User: A loop histidine, flanked by tyrosine and glycine, marks this site on a bacterial non-heme iron oxygenase ferredoxin subunit.

Target: MGEFVKVAKTSDIPAGTVKSFVVENEVIAIFNLNNNYYALKDQCSHMELPLSDGILEDDIIVCAYHGAEFDIKTGDVLCMPAVEPVESFEVKVEDEQIYVSID

Starting nanobody: QVQLVESGGGLVQPGGSLRLSCVASGFTGSNDIANWFRQAPGKEREFVAGVNLETGVTYYADSVKGRFTVSRDDAKNTVYLQMNSLKPEDTGVYYCKRVNFGERLLLWGQGTQVTVSS

A model of the two together, with the target as the first chain:
């Protein structure tokens, strides 16, 4: 069981956007979908490019250059060329603060 | 204005074939992706096949590999999906999706119905 680490305020990540943060030596992409927050490793499983540089379409992140698509809630692959999911992390929001558990 | 229009859907018997077309207008620039998705009633939309139009590399979902082929006609700005050996489980609305990274543009077509039944 990993400890939750404060990463950002909810105001740092407007709805419909994604932002990149360094948390305990991990680079984490945090997504805001209608004020629900999700966290994935900020690295596309296909080419190691930052997911946060891609195009966010609702609950789908489209990776730059090669167009791999992932579900932001689970990290599951939705579209080739990726074949492996992206690691997801548990997110908790308390008092307008966003916490992430890295393990 | 940028538009995608799918066509070529219809009713076909199991084992038959259909060819879908996705015509794009207004797209310019580099690094385009063209993908086909489908959605059966009551199910989530799923990836079927796609092509990176810059590199020519194609991709297929396991469920259609060997039966479906993506091709293109760049002069007509059209991407095709050739569907052979169709099965009832291929029934659904087929959508094309185009991604243009230079313009940061994602666009879906309206969909074309494919029905495979005896």
């Amino acid at each position: 069981m990993g400890e939750f680490v404060k990463v950002a305020k909810t105001s740092d990540i407007p709805a419909g956007t994604v932002k990149s943060f360094v948390v305990e030596n991990e680079v984490i992409a945090i997504f805001n979908l209608n004020n629900n927050y999700y966290a994935l490793k900020d690295q596309c499983s296909h080419m190691e490019l930052p997911l946060s540089d891609g195009i966010l379409e609702d609950d789908i992140i489209v990776c730059a250059y090669h167009g791999a698509e992932f579900d932001i809630k689970t990290g599951d692959v939705l579209c080739m060329p990726a074949v492996e999911p992206v690691e997801s992390f548990e997110v908790k929001v308390e008092d307008e603060q966003i916490y992430v558990s890295i393990d | 204005q940028v538009q995608l229009v799918e066509s070529g859907g219809g009713l076909v018997q199991p084992g038959g074939s259909l060819r879908l077309s996705c015509v794009a207008s207004g797209f310019t620039g580099s690094n385009d992706i063209a993908n086909w998705f489908r959605q059966a009633p009551g199910k989530e939309r799923e990836f079927v096949a796609g092509v990176n139009l810059e590199t020519g590399v194609t991709y297929y979902a396991d469920s259609v590999k060997g039966r479906f082929t993506v091709s293109r006609d760049d002069a007509k700005n059209t991407v095709y999906l050739q569907m052979n050996s169709l099965k009832p489980e291929d029934t659904g609305v087929y959508y094309c999706k185009r991604v243009n990274f230079g313009e940061r543009l994602l666009l879906w077509g309206q969909g074309t119905q494919v029905t495979v039944s005896s």

How should I read the comparisons?

Advisor: However plausible, the structures and binding effects are computed, not measured. Each variant carries substitutions in the nanobody and is compared with the template, the best design so far. Numbering is sequential along each chain.

User: Classify the effect of aspartate in place of Ile33, arginine in place of Lys97 and proline in place of Phe101. Respectively, the originals touch target His66, Glu57 and Glu69, and the patch around Ala64.

Advisor: Predicted binding decreases. No reliable pose emerges, and the three effects cannot be separated.

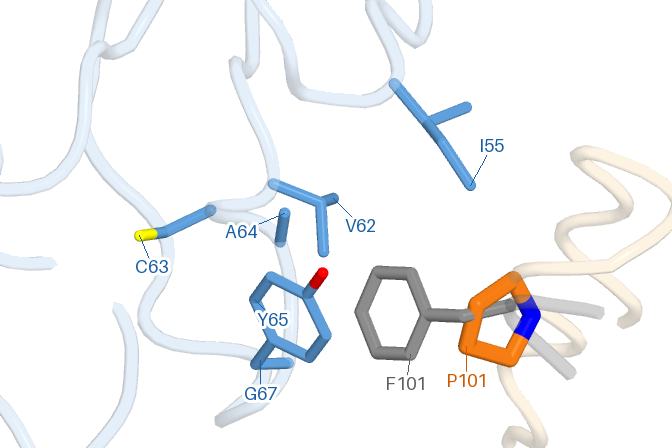
Proline (orange) in place of Phe101 (gray), overlaid on the template's pose near target Val62, Ala64 and Tyr65 (blue). These views use one predicted model apiece and draw its polar contacts as dashes; the discussion ignores those that don't recur across predictions.

User: Tyr59 rests against target Met80 and Pro81, Leu106 against target Ile55 and Glu57. Might arginine in place of Tyr59, tryptophan in place of Phe101 and tyrosine in place of Leu106 weaken binding?

Advisor: Yes, poorer binding is expected. The pose is uncertain, though the larger rings may crowd the interface.

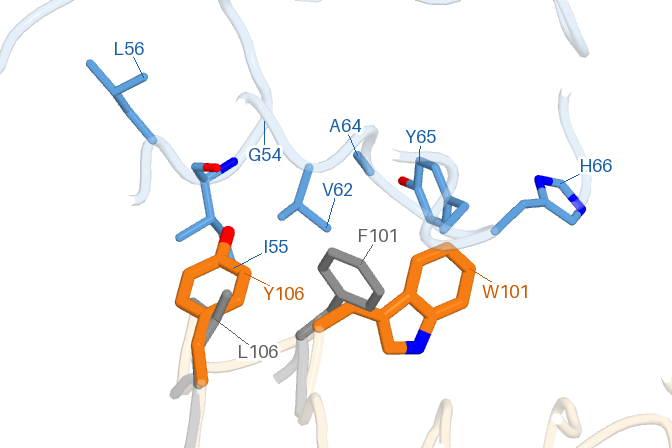
Trp101 and Tyr106 overlaid near target Ile55, Val62 and Tyr65.

User: Val99 touches target Val62. Is tryptophan in place of Val99, with phenylalanine in place of Leu106, affinity-enhancing or affinity-reducing?

Advisor: It is expected to be reducing. Excess bulk is plausible, but no dependable pose confirms it.

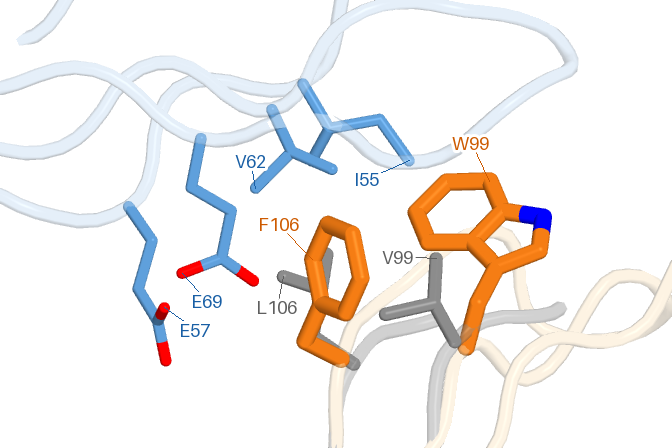
Trp99 and Phe106 overlaid near target Ile55, Val62 and Glu69.

User: Is binding worse or better with only valine in place of Leu106, beside target Ile55 and Glu57?

Advisor: Better, by prediction, so this becomes the template. Val106 keeps only the Ile55 contact; branching nearer the backbone may suit that target strand.

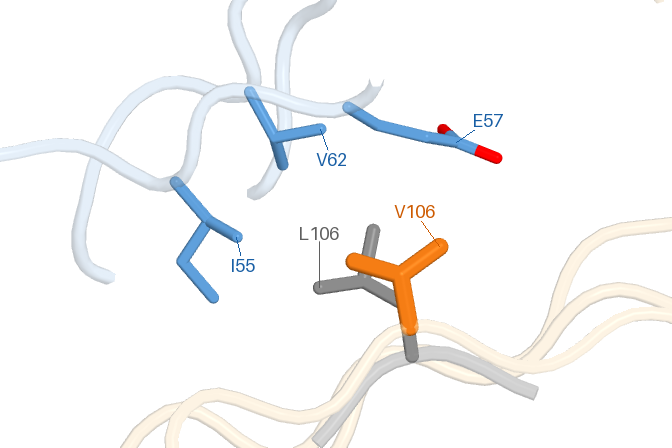
Valine in place of Leu106, with target Ile55, Glu57 and Val62.

User: Arg104 hydrogen-bonds to the target backbone at Asp53 and Gly54. It and Val106 touch target Ile55, which Leu105 grazes. Would lysine in place of both Arg104 and Val106, with serine in place of Leu105, beat the template?

Advisor: Probably not; it is predicted to fall short. Its placement is unresolved, but a charge at 106 may suit the nonpolar surface poorly.

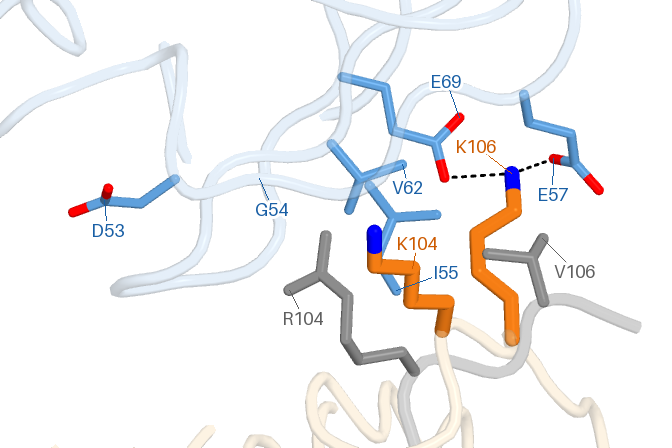
Lys104 and Lys106 with target Asp53, Gly54 and Ile55.

User: Ile33 touches target His66 and Gly67, while Asn100, like Leu105, skims target Ile55. Classify leucine in place of Ile33, glutamine in place of Asn100 and methionine in place of Leu105.

Advisor: Computed binding decreases sharply. No trustworthy pose explains why such conservative substitutions cost so much.

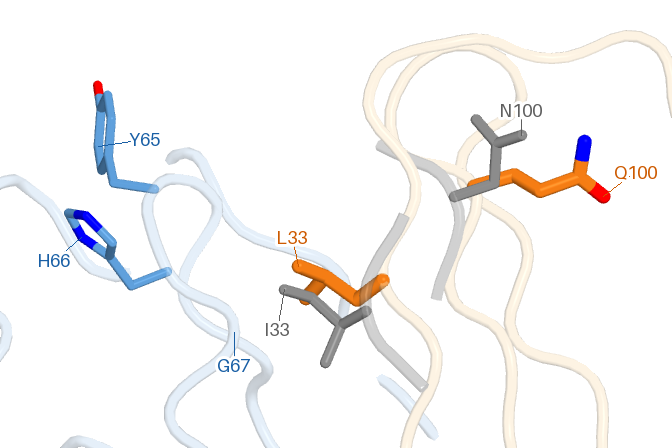
Leu33 and Gln100 with target Tyr65, His66 and Gly67.

User: Asn31 has no steady partner, and Val106 touches target Ile55. Might tyrosine in place of Asn31 and isoleucine in place of Val106 weaken binding?

Advisor: No; better binding is predicted, and both carry forward. Tyr31 meets target Tyr65, Ile106 reaches target Ile55 and Glu57, and Phe101 picks up target Gly67. Added packing from either substitution could be responsible.

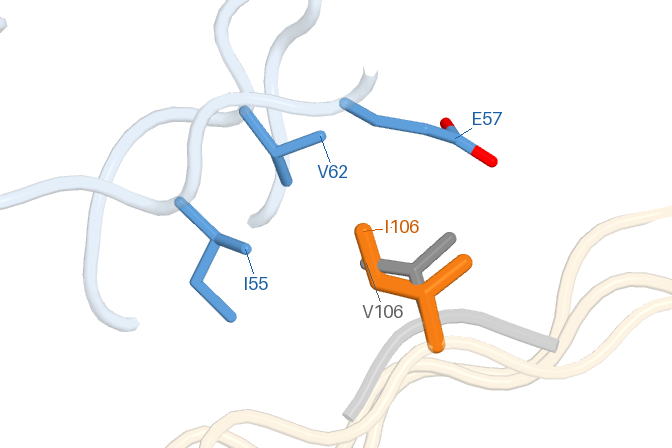
Isoleucine in place of Val106, with target Ile55, Glu57 and Val62.

User: Arg104 now bonds to target Gly54's backbone and lies against Ile55. Does methionine in place of Arg104 enhance or reduce affinity?

Advisor: It is expected to do neither, so the template stays. Met104 keeps the packing without the hydrogen bond, suggesting that bond is dispensable. Ile33 gains target Gly67, while Phe101 loses it and Val99 loses target Val62.

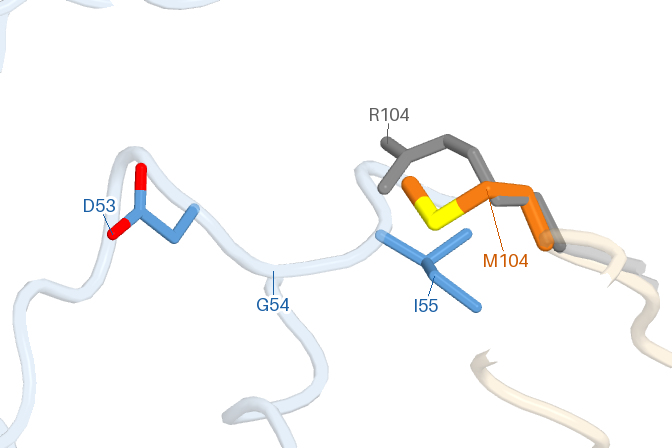
Methionine in place of Arg104, with target Asp53, Gly54 and Ile55.

User: Is binding worse or better with asparagine in place of Ile106, which touches target Ile55 and Glu57?

Advisor: Far worse, as modelled, with no settled pose. A polar amide probably cannot replace isoleucine's hydrophobic packing.

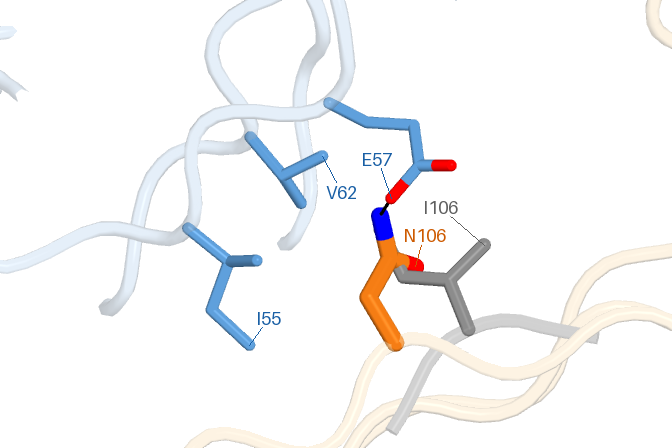
Asparagine in place of Ile106, with target Ile55, Glu57 and Val62.

User: Lys97 forms salt bridges with target Glu57 and Glu69. Would arginine in place of Lys97, alanine in place of Tyr59 and leucine in place of Arg104 beat the template?

Advisor: Probably not; it is predicted to fall far short. The pose is doubtful, but disturbed salt bridges or lost tyrosine packing on target Met80 and Pro81 could contribute.

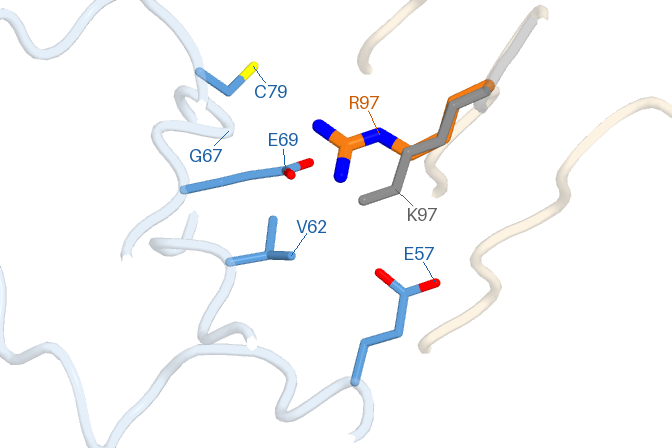
Arg97 overlaid near target Glu57 and Glu69.

User: Phe101 touches target Ile55, Val62 through Tyr65, and Gly67. Classify asparagine in place of Phe101.

Advisor: Predicted binding decreases greatly, and no convincing pose remains. This patch probably needs nonpolar cover.

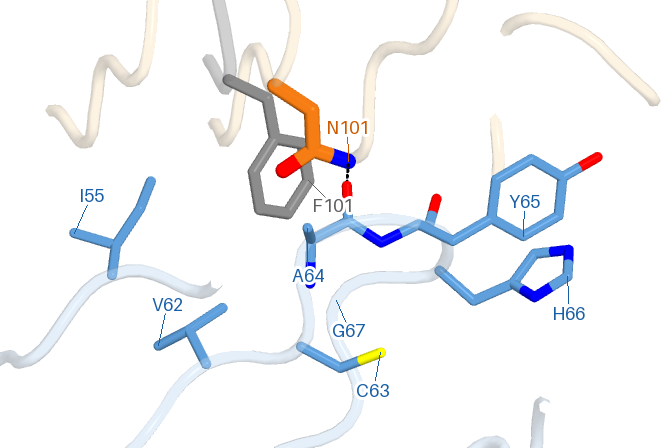
Asparagine in place of Phe101, with target Val62, Ala64 and Tyr65.

User: Might lysine in place of Val99, which leans on target Val62, bind more poorly?

Advisor: No; far better binding is expected, making this the template. Lys99 retains Val62, hydrogen-bonds to target Gly67's backbone and forms a salt bridge with target Glu69. Its length apparently delivers charge to partners beyond valine's reach. Ile106 also gains target Val62, while Asn52 loses a hydrogen bond to target Tyr65's backbone.

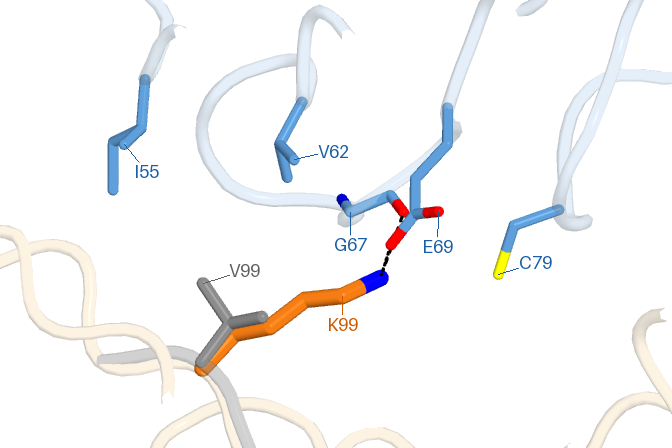
Lysine in place of Val99, with target Val62, Gly67 and Glu69.

User: Consider proline in place of Tyr59, phenylalanine in place of Lys97 and tyrosine in place of Phe101, whose contacts are as before. Is that enhancing or reducing?

Advisor: It is expected to reduce affinity greatly. No clear pose emerges; removing the charge between target Glu57 and Glu69 is one possible cause.

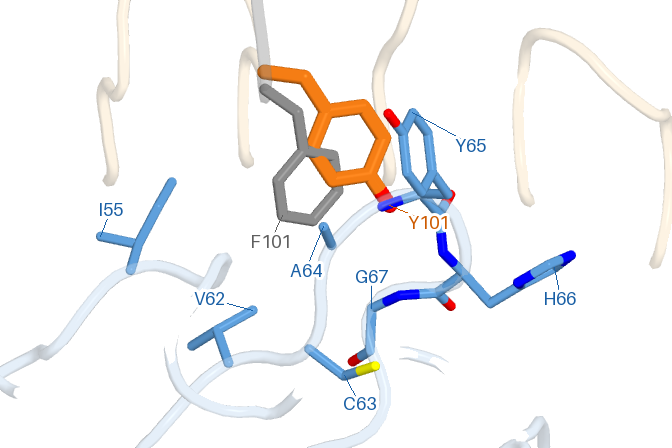
Tyr101 overlaid near target Val62, Ala64 and Tyr65.

User: Asn52 brushes target Tyr65, and Ile106 touches target Ile55, Glu57 and Val62. Is binding worse or better with glycine in place of Asn52 and valine in place of Ile106?

Advisor: Far worse, by prediction. Val106 loses Val62, and Gly52 has no stable contact. Reduced packing or a looser binder loop might be responsible.

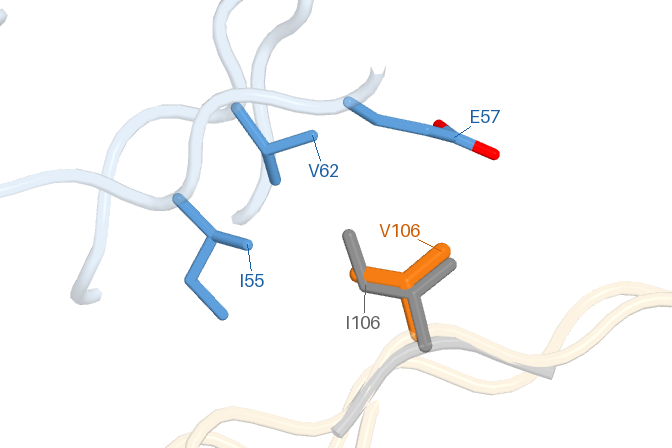
Valine in place of Ile106, with target Ile55, Glu57 and Val62.

User: Binder Val57 has no lasting contact. Would aspartate in place of both Asn52 and Val57, with leucine in place of Phe101 on the target's Ala64 patch, beat the template?

Advisor: Most likely, yes, the predictions say, and all three carry forward. Leu101 covers target Ala64 through Gly67, including His66, while neither aspartate makes steady contact. Leucine may fit this loop well, but its contribution is not isolated.

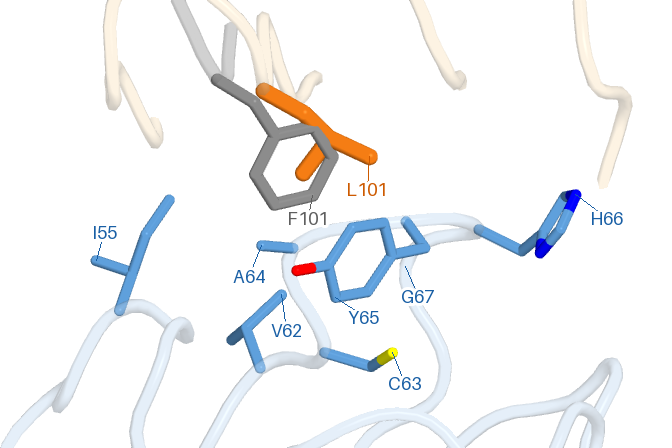
Leucine in place of Phe101, with target Ala64, Tyr65 and His66.

User: Classify phenylalanine in place of Ile106, which still touches target Ile55, Glu57 and Val62.

Advisor: Modelled binding decreases. The ring touches the same residues, so the contacts alone do not explain it.

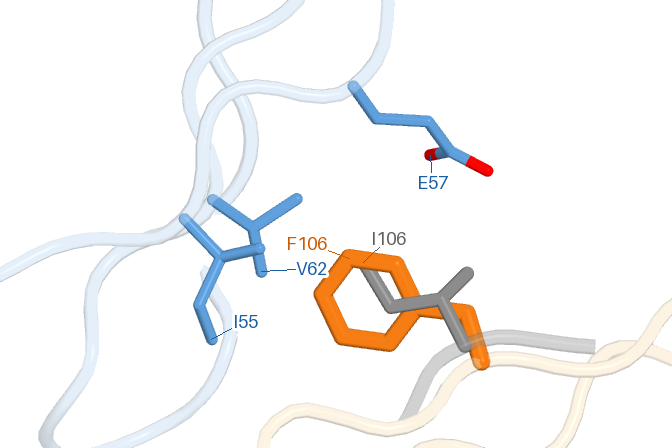
Phenylalanine in place of Ile106, with target Ile55, Glu57 and Val62.

User: Leu101 covers the target's histidine loop, and Arg104 bonds to target Asp53 and Gly54. Might serine in place of Leu101 and tyrosine in place of Arg104 weaken binding?

Advisor: Yes, much poorer binding is expected, without a credible pose. Serine may share asparagine's drawback at 101, though tyrosine could also contribute.

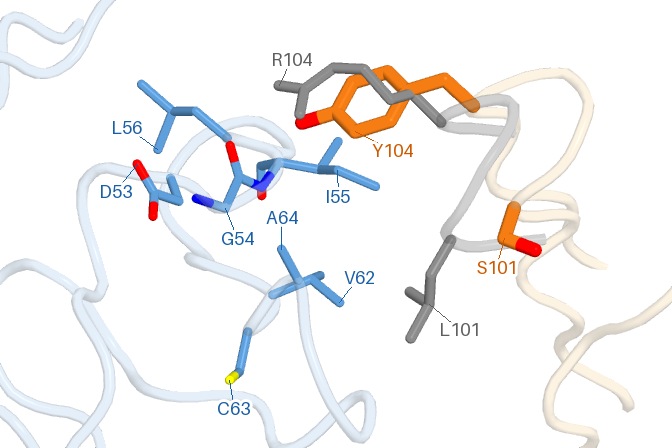
Ser101 and Tyr104 overlaid near target Gly54, Ile55 and Ala64.

User: Is aspartate in place of Ile106, against target Ile55, Glu57 and Val62, enhancing or reducing?

Advisor: It is expected to reduce affinity sharply. The pose is undetermined, but aspartate probably sacrifices hydrophobic packing and repels Glu57.

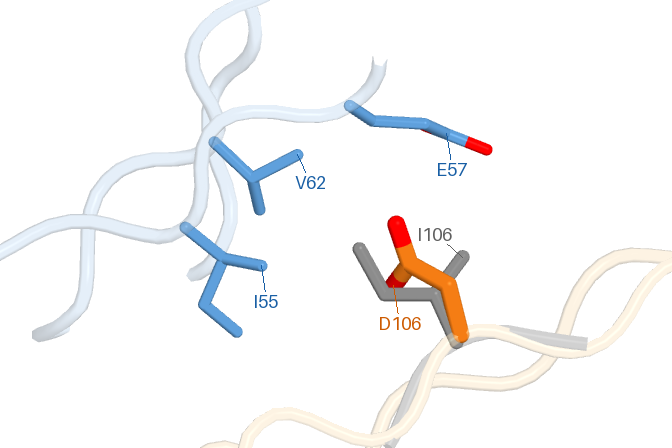
Asp106 overlaid near target Ile55, Glu57 and Val62.

User: Would arginine alone in place of Tyr59, against target Met80 and Pro81, beat the template?

Advisor: Probably not; predicted binding falls far short. Arginine touches both residues too, but a charged group may suit these nonpolar partners less than a ring does.

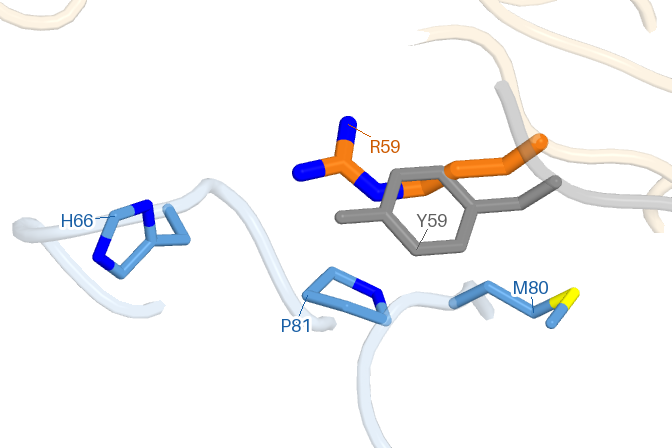
Arginine in place of Tyr59, with target His66, Met80 and Pro81.

User: Which design is best overall?

Advisor: The one carrying Tyr31, Asp52, Asp57, Lys99, Leu101 and Ile106. It has a confidently modelled interface and is predicted to bind far better than the start.

Final sequence: QVQLVESGGGLVQPGGSLRLSCVASGFTGSYDIANWFRQAPGKEREFVAGVDLETGDTYYADSVKGRFTVSRDDAKNTVYLQMNSLKPEDTGVYYCKRKNLGERLILWGQGTQVTVSS

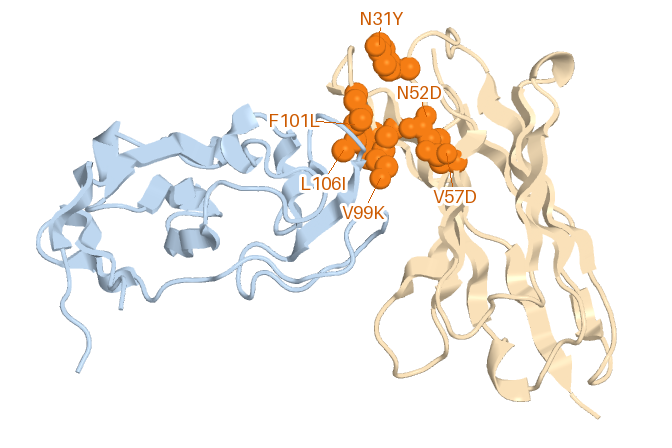
The final complex, with the target pale blue, the binder pale orange and substituted side chains as orange spheres.

User: What does this target want from a binder?

Advisor: The predictions favor nonpolar packing around well-placed positive charges. Lys97 pairs with target Glu57 and Glu69, and Lys99 reaches target Glu69 and Gly67. Position 106 favors a branched aliphatic side chain, isoleucine in the best design, against target Ile55 and Val62. Position 101 favors leucine or phenylalanine over the histidine loop, and position 59 tyrosine against target Met80 and Pro81.

Around these, binder Ile33 meets target His66, binder Phe37 and Phe47 meet target Cys79, and binder Trp108 hydrogen-bonds to target Glu57. Position 104 accepts arginine or methionine. The predictions argue against small polar residues at 101, polar, charged or aromatic ones at 106, and arginine at 59.